Client: The target is a putative L-proline 4-hydroxylase from Cyclobacteriaceae.

Target sequence: MLNKDQIDAYQEQGYLHLTSWLQGDALVQIKEAIEKIEKLDGPEFFREKNSQKIRTVFAPEKFDASILELLEKSSLPILISQLLNTEFYLFQSKLNTKSSLESGVWSWHQDFKFWKEDGMIAPNALTVAILLSDVEVANGPVLAIPSSHKEGEVESYLNNPDGVHDENLKYMITQSTLAKMVKKHSPIIPFTGKAGDVHIFHCNLLHSSYQNMGVEDRKLLMFTFNPTDNIKEVTEPRPDYMVKRNRTALNPN

Starting nanobody sequence: QVQLQESGGGLVQAGGSLRLSCTTSGFTLSGYTLSWFRQAPGEEREFVGAIIGRAGLTDYADSVKGRFTISRDNAKNTFYLQMNSLKTEDTAVYYCAALPLGKPYSSGPDTWDYWGQGTQVTVSS

This is the structural model for those sequences.
């Protein structure tokens, strides 16, 4: 259960780092499940343009029950209940992999800008990123601007109407907007840690990641949670594996 | 005006059971997260458990898990703490508390907006 200082830190800076949250046999089991999933293919699998290595696998729990068991039987639903304090559901799940020496760049963005087009009403979602590998500065960690979630939606421009799941995002942040955010807020920080660590971050936190210059792959298992009343129907929905529509509230164990 | 009032405290033998009630007024229970705290003499208030959201998700402190159960009756504007297998270490003043949905909460008492006056529970050996 999160203490008051952790709650206040999340509200102030827009993220949390929990050390050694997943450990021992549970961590081994999830890593083995992910290795099996990485040998599969399908519409859920998005690959790097040149290398064909996995960049993102959406809805990995469709392929191995242990992923959903981790979500439902761990302390995770309690932690999310503390931060949202309302009924919530799994909005999106994904495995993000950045292979050794792969470019794998994710440009600066806020997630809510994209999820608004999926019918998300207000920026009240959050993402849990579980490290499945050690992540050091060289491994292309997520970069974030602390407290930037308090800015609301920052100015962006339409870059690529058809761009998804690569470095050329549909909406991009200019260097001048980025410079203003860095000047106004704390310095850019990397989300580093050990396998089994967790980062939790607000859907309006400005974040990105650069290429993996290390010898190890970077693997993140990510779950996004949204309040059950914070969604509306849209006329052209994305596939269910990208944006889940089962609004069944999750129960803490 | 929001009000909470505990009842059902008293003296009980170790291994026994007791049920506390928290009667509320001035708000609808389904719009709030509801909790129980306790305070032994000379100690700070300690989180016991909470019932969270409209679905009634529950969470408990490790010291009471498996022995204590939180429930609510929205029609009666009342929520409960069922205490089983009581130990002398459970002796404390028990408080109910409430927090509107959408506000983050912690095991710390400072995050909770509304409090009852407390009811004494004494567990004898």
């Amino acid at each position: 259960m999160l203490n008051k200082d952790q709650i206040d830190a999340y509200q102030e800076q827009g993220y949390l780092h929990l050390t050694s949250w997943l450990q021992g046999d549970a961590l081994v089991q999830i890593k083995e499940a992910i290795e099996k999933i990485e040998k599969l293919d399908g519409p859920e699998f998005f690959r790097e343009k040149n290398s064909q290595k996995i960049r993102t696998v959406f809805a990995p729990e469709k392929f191995d029950a242990s992923i959903l068991e981790l979500l439902e039987k761990s302390s995770l639903p309690i932690l999310i209940s503390q931060l949202l304090n309302t009924e919530f559901y799994l909005f999106q799940s994904k495995l993000n992999t950045k292979s050794s020496l792969e470019s794998g760049v994710w440009s600066w963005h806020q997630d809510f800008k994209f999820w608004k087009e999926d019918g998300m009403i207000a920026p009240n979602a959050l993402t849990v990123a579980i490290l499945l590998s050690d992540v050091e500065v060289a491994n292309g960690p997520v970069l974030a601007i602390p407290s930037s979630h308090k800015e609301g939606e920052v100015e962006s421009y339409l870059n690529n109407p058809d761009g998804v799941h690569d470095e050329n995002l549909k909406y991009m942040i200019t260097q001048s907007t980025l410079a203003k955010m860095v000047k106004k807020h704390s310095p850019i920080i990397p989300f580093t840690g050990k396998a089994g660590d967790v980062h939790i971050f607000h859907c309006n936190l400005l974040h990105s990641s650069y290429q993996n210059m290390g010898v190890e792959d970077r693997k993140l298992l990510m779950f996004t949670f949204n309040p059950t009343d914070n969604i509306k129907e849209v006329t052209e929905p994305r596939p269910d594996y990208m944006v889940k529509r089962n609004r069944t509230a999750l129960n803490p164990n | 005006q929001v009000q909470l009032q505990e009842s059902g405290g008293g003296l009980v033998q170790a291994g026994g059971s007791l049920r506390l009630s928290c009667t509320t007024s001035g708000f609808t229970l389904s719009g709030y997260t509801l909790s129980w705290f306790r305070q032994a003499p000379g100690e700070e208030r300690e989180f016991v458990g909470a019932i969270i959201g409209r679905a009634g998700l529950t969470d408990y402190a490790d010291s009471v898990k498996g022995r204590f159960t939180i429930s609510r009756d929205n029609a009666k504007n009342t929520f409960y703490l069922q205490m089983n297998s009581l130990k002398t270490e459970d002796t404390a003043v028990y408080y109910c508390a409430a927090l509107p949905l959408g506000k983050p909460y912690s095991s710390g008492p400072d995050t909770w907006d509304y409090w009852g006056q407390g009811t004494q529970v004494t567990v004898s050996s």

Consultant: All structures and outcomes here are computed predictions, so experiments might show something different.

Client: Numbering sequentially along each chain, what does D110E in the nanobody's CDR3 do?

Consultant: Predicted binding is unchanged. Either acidic side chain rests against target K4, so the extra length appears to add little. The starting design remains the current lead.

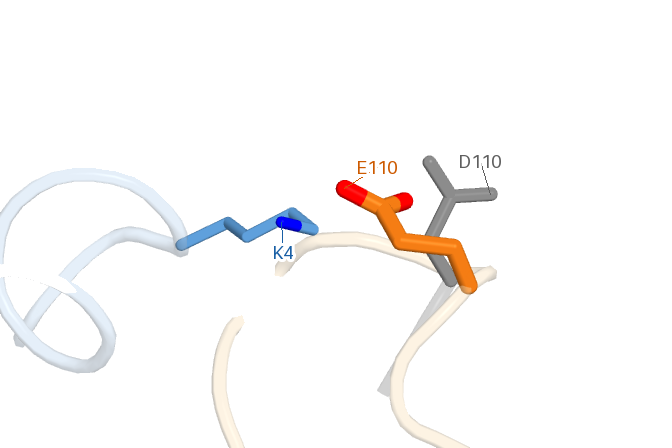
D110E beside target K4, with the old side chain gray, the new one orange and target residues blue. Here and below, any dashes link polar atoms that lie close in one sampled model; the text goes by what most predictions agree on, which may be fewer bonds.

Client: What about I52L in CDR2?

Consultant: Predicted affinity stays about the same. Isoleucine sits against target S81, while its isomer leucine only grazes S81 and N251, suggesting that this particular contact is dispensable. I52 stays.

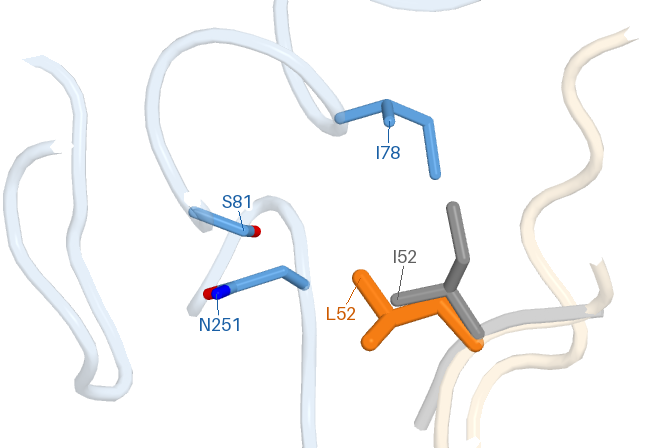
I52L near target I78, S81 and N251, with the old binder laid onto the new pose.

Client: And D59E, also in CDR2?

Consultant: Predicted binding is improved, making this variant the current lead. Both acids lean on I78 in a target helix, but other contacts shift. Binder Y105 gains a hydrogen bond to target S81, binder I52 moves from S81 to T86, and binder R54 and L101 lose some packing. The benefit may come from this resettling.

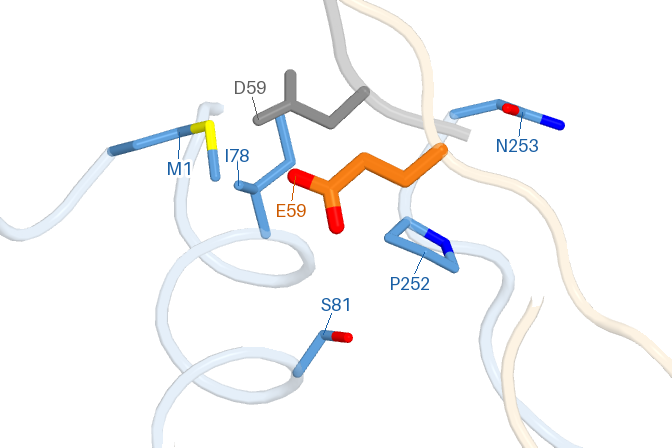
D59E with target M1, I78, S81, P252 and N253.

Client: How does I52S fare?

Consultant: Predicted affinity decreases sharply. Isoleucine lies against target T86, whereas the serine variant cannot be placed reliably. Since leucine is tolerated, the position probably needs hydrophobic bulk that a small polar residue lacks.

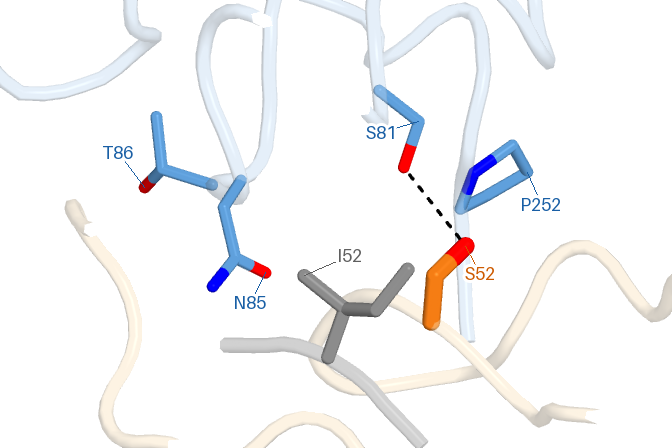
I52S with target S81, N85, T86 and P252.

Client: What happens with T33Q+Y105L, in CDR1 and CDR3?

Consultant: Predicted binding is greatly reduced, and no dependable bound structure emerges. In the current lead, T33 hydrogen-bonds to target N85, while Y105 lies across target S81, Q82 and N85 and hydrogen-bonds to S81. Glutamine may be too long, and leucine lacks tyrosine's ring and hydroxyl, but their effects cannot be separated.

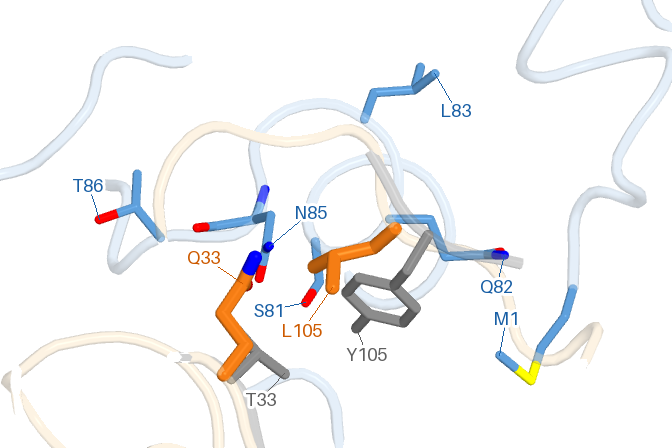
T33Q+Y105L laid onto the earlier design's pose, with target residues including S81, Q82 and N85.

Client: What about L57F+E59D+P109D?

Consultant: Predicted affinity decreases. In CDR2, phenylalanine trades leucine's contacts with target E87 and P252 for A249 and N251, and the shorter D59 only brushes target M1 and I78. CDR3 position 109 makes no lasting contact either way. Undoing D59E plausibly contributes, though no replacement is isolated, and none is kept.

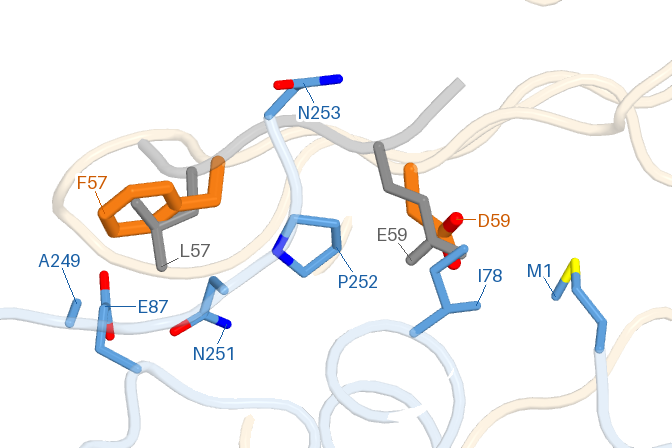
L57F+E59D with target residues including I78, E87, A249, N251 and P252.

Client: And A55G+L57F+S107G?

Consultant: Predicted affinity increases, and this becomes the current lead. Here F57 settles against target S81, N251 and P252. The glycines largely give up contacts, with target E87 at position 55 and target M1 at 107, while binder Y105 picks up M1. Smaller, flexible neighbours may help the aromatic rings seat, but the credit belongs to the whole set.

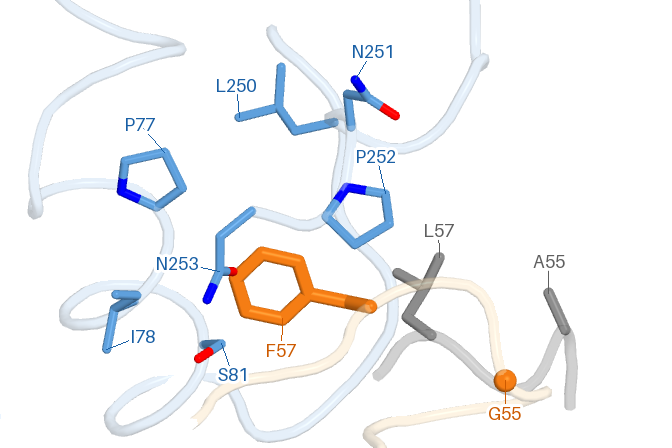
A55G+L57F with target residues including P77, I78, S81, N251 and P252.

Client: What does P104W+Y105Q+S106T do in CDR3?

Consultant: It greatly reduces predicted binding, leaving the nanobody's placement uncertain. In the current lead, P104 nestles among target I7, Q11 and L83, Y105 covers target M1, S81, Q82 and N85, and S106 meets target N3 and K4. Tryptophan could crowd this patch and glutamine removes an aromatic face, though any of the replacements could be responsible.

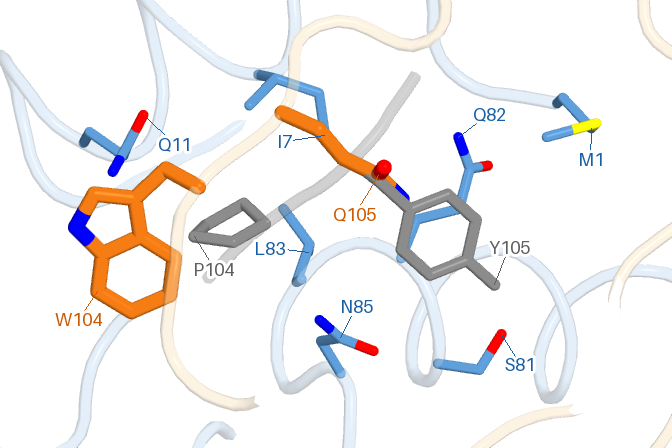
P104W+Y105Q laid onto the earlier design's pose, with target residues including I7, Q11, S81, Q82 and L83.

Client: How about G108S, further along that loop?

Consultant: Predicted binding is improved, so S108 joins the current lead. Glycine has no persistent target contact, whereas serine reaches target K4 as binder S106 eases away from it. A small polar side chain may offer that lysine a better resting surface.

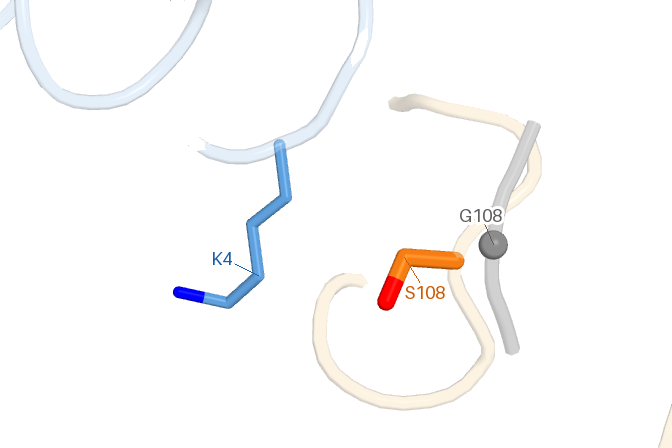
G108S beside target K4.

Client: And the same replacement elsewhere in CDR3, G102S?

Consultant: Predicted affinity decreases, so G102 stays. The backbone hydrogen bond with target N85 survives, and binder F57 even adds contacts with target E87 and A249. The contacts do not explain the loss.

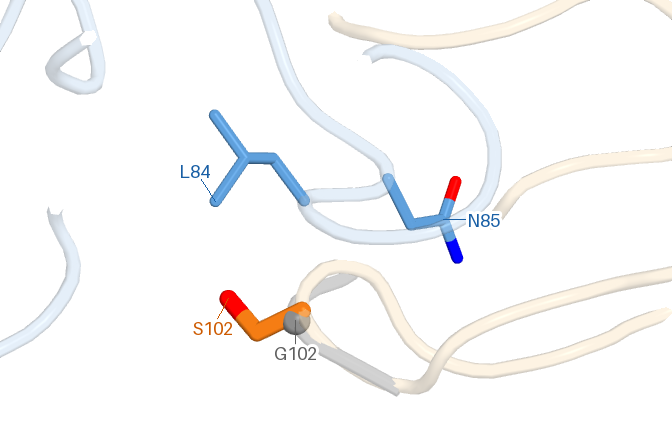
G102S with target L84 and N85.

Client: What comes of F57Y+E59D+S106G?

Consultant: A large decrease in predicted affinity, with no trustworthy bound arrangement. Beforehand, F57 lies against target S81, N251 and P252, E59 meets target M1, and S106 skims the target's N-terminus. The variant adds a ring hydroxyl, shortens an acid and frees the backbone all at once, so it cannot show which matters.

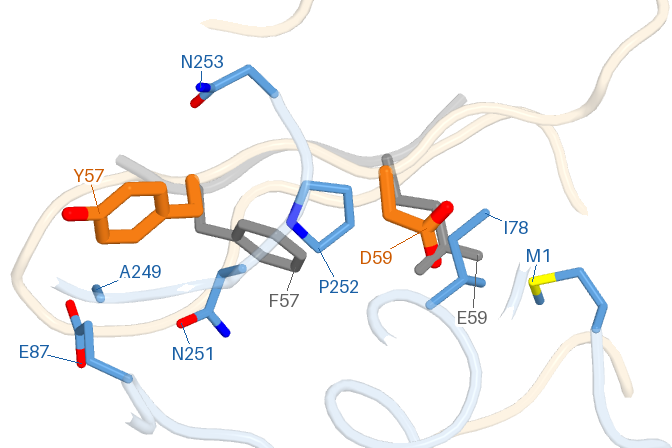
F57Y+E59D with target residues including M1, I78, N251 and P252.

Client: What about S106G alone?

Consultant: Predicted binding is greatly reduced. Serine lightly touches target M1, L2, N3, K4, I7 and Q82, and glycine loses the touches on N3 and K4. Binder F57 also gains target E87 and A249. Such modest changes do not readily account for so large a drop.

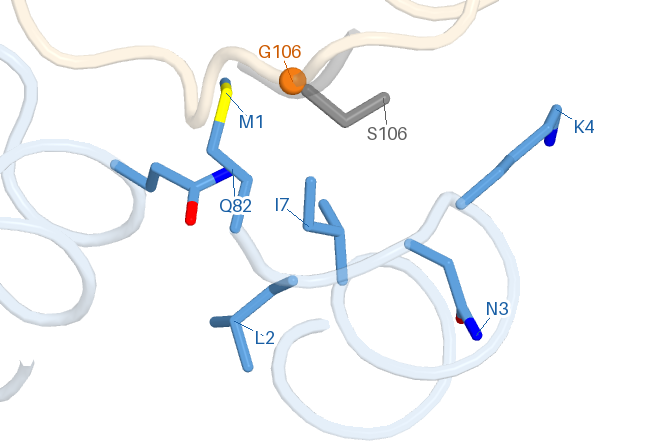
S106G with target M1, L2, N3, K4, I7 and Q82.

Client: How does G102L compare with the current lead?

Consultant: Predicted binding is essentially unchanged, and the replacement is not adopted. Leucine keeps the backbone bond with target N85 and adds packing against T86. A larger side chain evidently fits, so simple crowding is unlikely to explain the serine result.

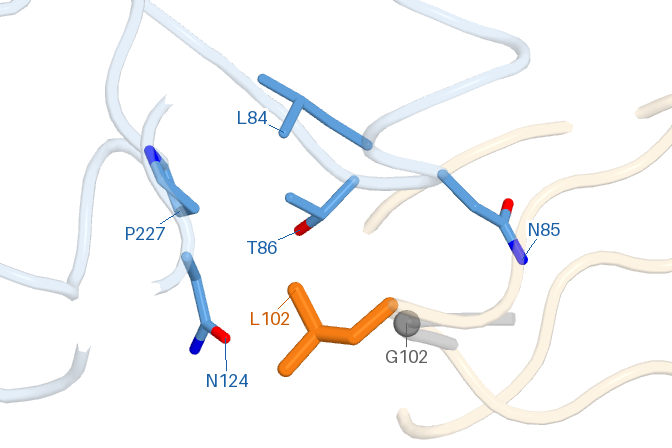
G102L with target L84, N85, T86, N124 and P227.

Client: And P104T?

Consultant: Predicted affinity decreases steeply. Threonine retains proline's contacts with target I7, Q11 and L83, adds Q82 and even hydrogen-bonds to Q11. Proline's ring restricts the backbone, so it may hold CDR3 in a shape worth more than those additions.

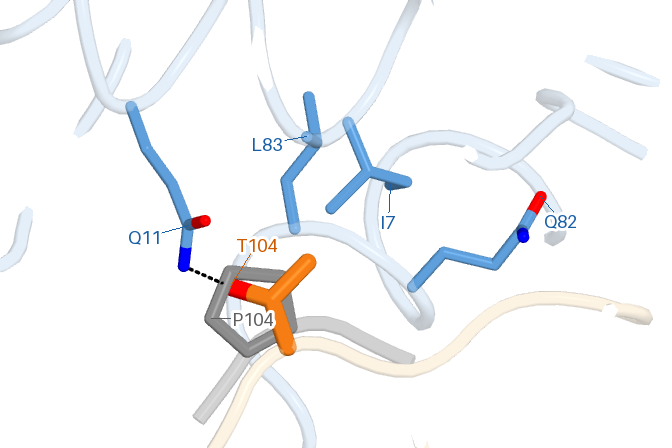
P104T with target I7, Q11, Q82 and L83.

Client: What does the charge reversal E59K do?

Consultant: It leaves predicted affinity about level, so E59 stays. Lysine keeps the contact with target M1 and also reaches I78. Both partners are hydrophobic, which suggests that packing matters more here than the sign of the charge.

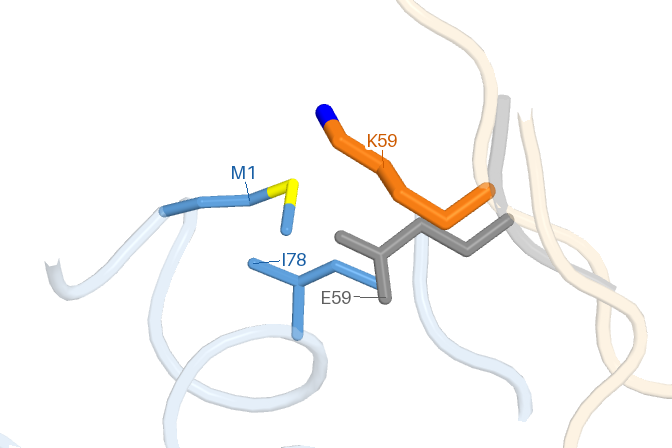
E59K with target M1 and I78.

Client: What about E59N+S106G?

Consultant: Predicted binding is improved, and the pair enters the current lead. N59 rests on target I78 instead of M1, while G106 still only skims the surface. Binder F57 gains target P77 and F88, and binder I52 gains target N85. Since S106G alone is strongly unfavorable, asparagine makes the difference in this background, perhaps by letting CDR2 settle against hydrophobic residues. Whether it helps with serine at 106 is unknown.

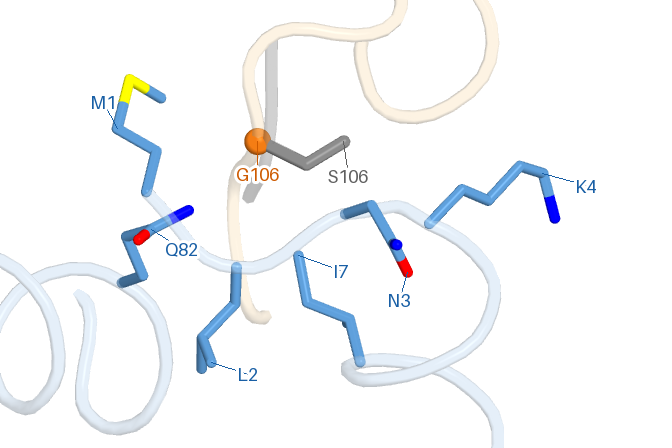
S106G, from E59N+S106G, with target M1, L2, N3, K4, I7 and Q82.

Client: And K103H in CDR3?

Consultant: Predicted affinity decreases substantially, so K103 stays. Both residues hydrogen-bond to target N85 through their backbone, but binder F57 loses target P77. Swapping a flexible, charged chain for a compact ring may disturb the fit indirectly, though the contacts leave the size of the loss unexplained.

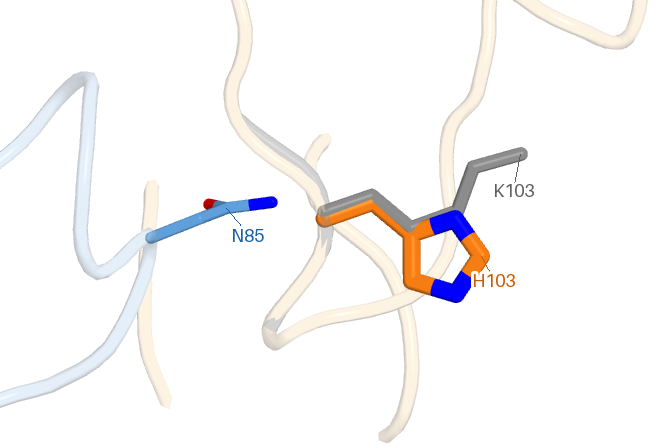
K103H beside target N85.

Client: Which design comes out best overall?

Consultant: The one carrying A55G+L57F+D59N+S106G+S107G+G108S relative to the start. Its predicted binding is greatly improved, and its interface is modelled with confidence.

Final sequence: QVQLQESGGGLVQAGGSLRLSCTTSGFTLSGYTLSWFRQAPGEEREFVGAIIGRGGFTNYADSVKGRFTISRDNAKNTFYLQMNSLKTEDTAVYYCAALPLGKPYGGSPDTWDYWGQGTQVTVSS

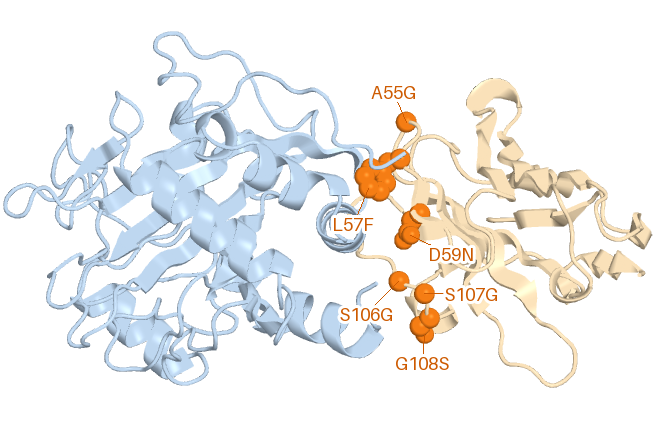
The final complex, with the target pale blue, the binder pale orange and side chains that differ from the start as orange spheres.

Client: So what does this target want from a binder?

Consultant: The predictions favor hydrogen bonds around target N85, supplied by binder T33 and the backbone of P100, G102 and K103. Alongside, they favor a rigid proline at 104 against target I7, Q11 and L83. Tyrosine at 105 lies over target S81 and Q82 and looks worth keeping, although it is only ever replaced alongside other residues. Binder F47 and D110 cover target M1 and K4, respectively.

In CDR2, they favor hydrophobic bulk at 52 and, with the accompanying replacements, phenylalanine at 57 against target P77, I78, S81, F88, L250 and P252. Asparagine at 59 meets target I78, the G55 backbone bonds to target E87, and R54 forms a salt bridge with target D229. Small residues suit binder positions 106 to 108, though glycine at 106 is favored only together with N59.

The predictions argue against serine at 52 or 102, histidine at 103, threonine at 104 and a return to aspartate at 59. They also caution against judging by contacts alone, since a replacement can add a hydrogen bond and still lower predicted affinity.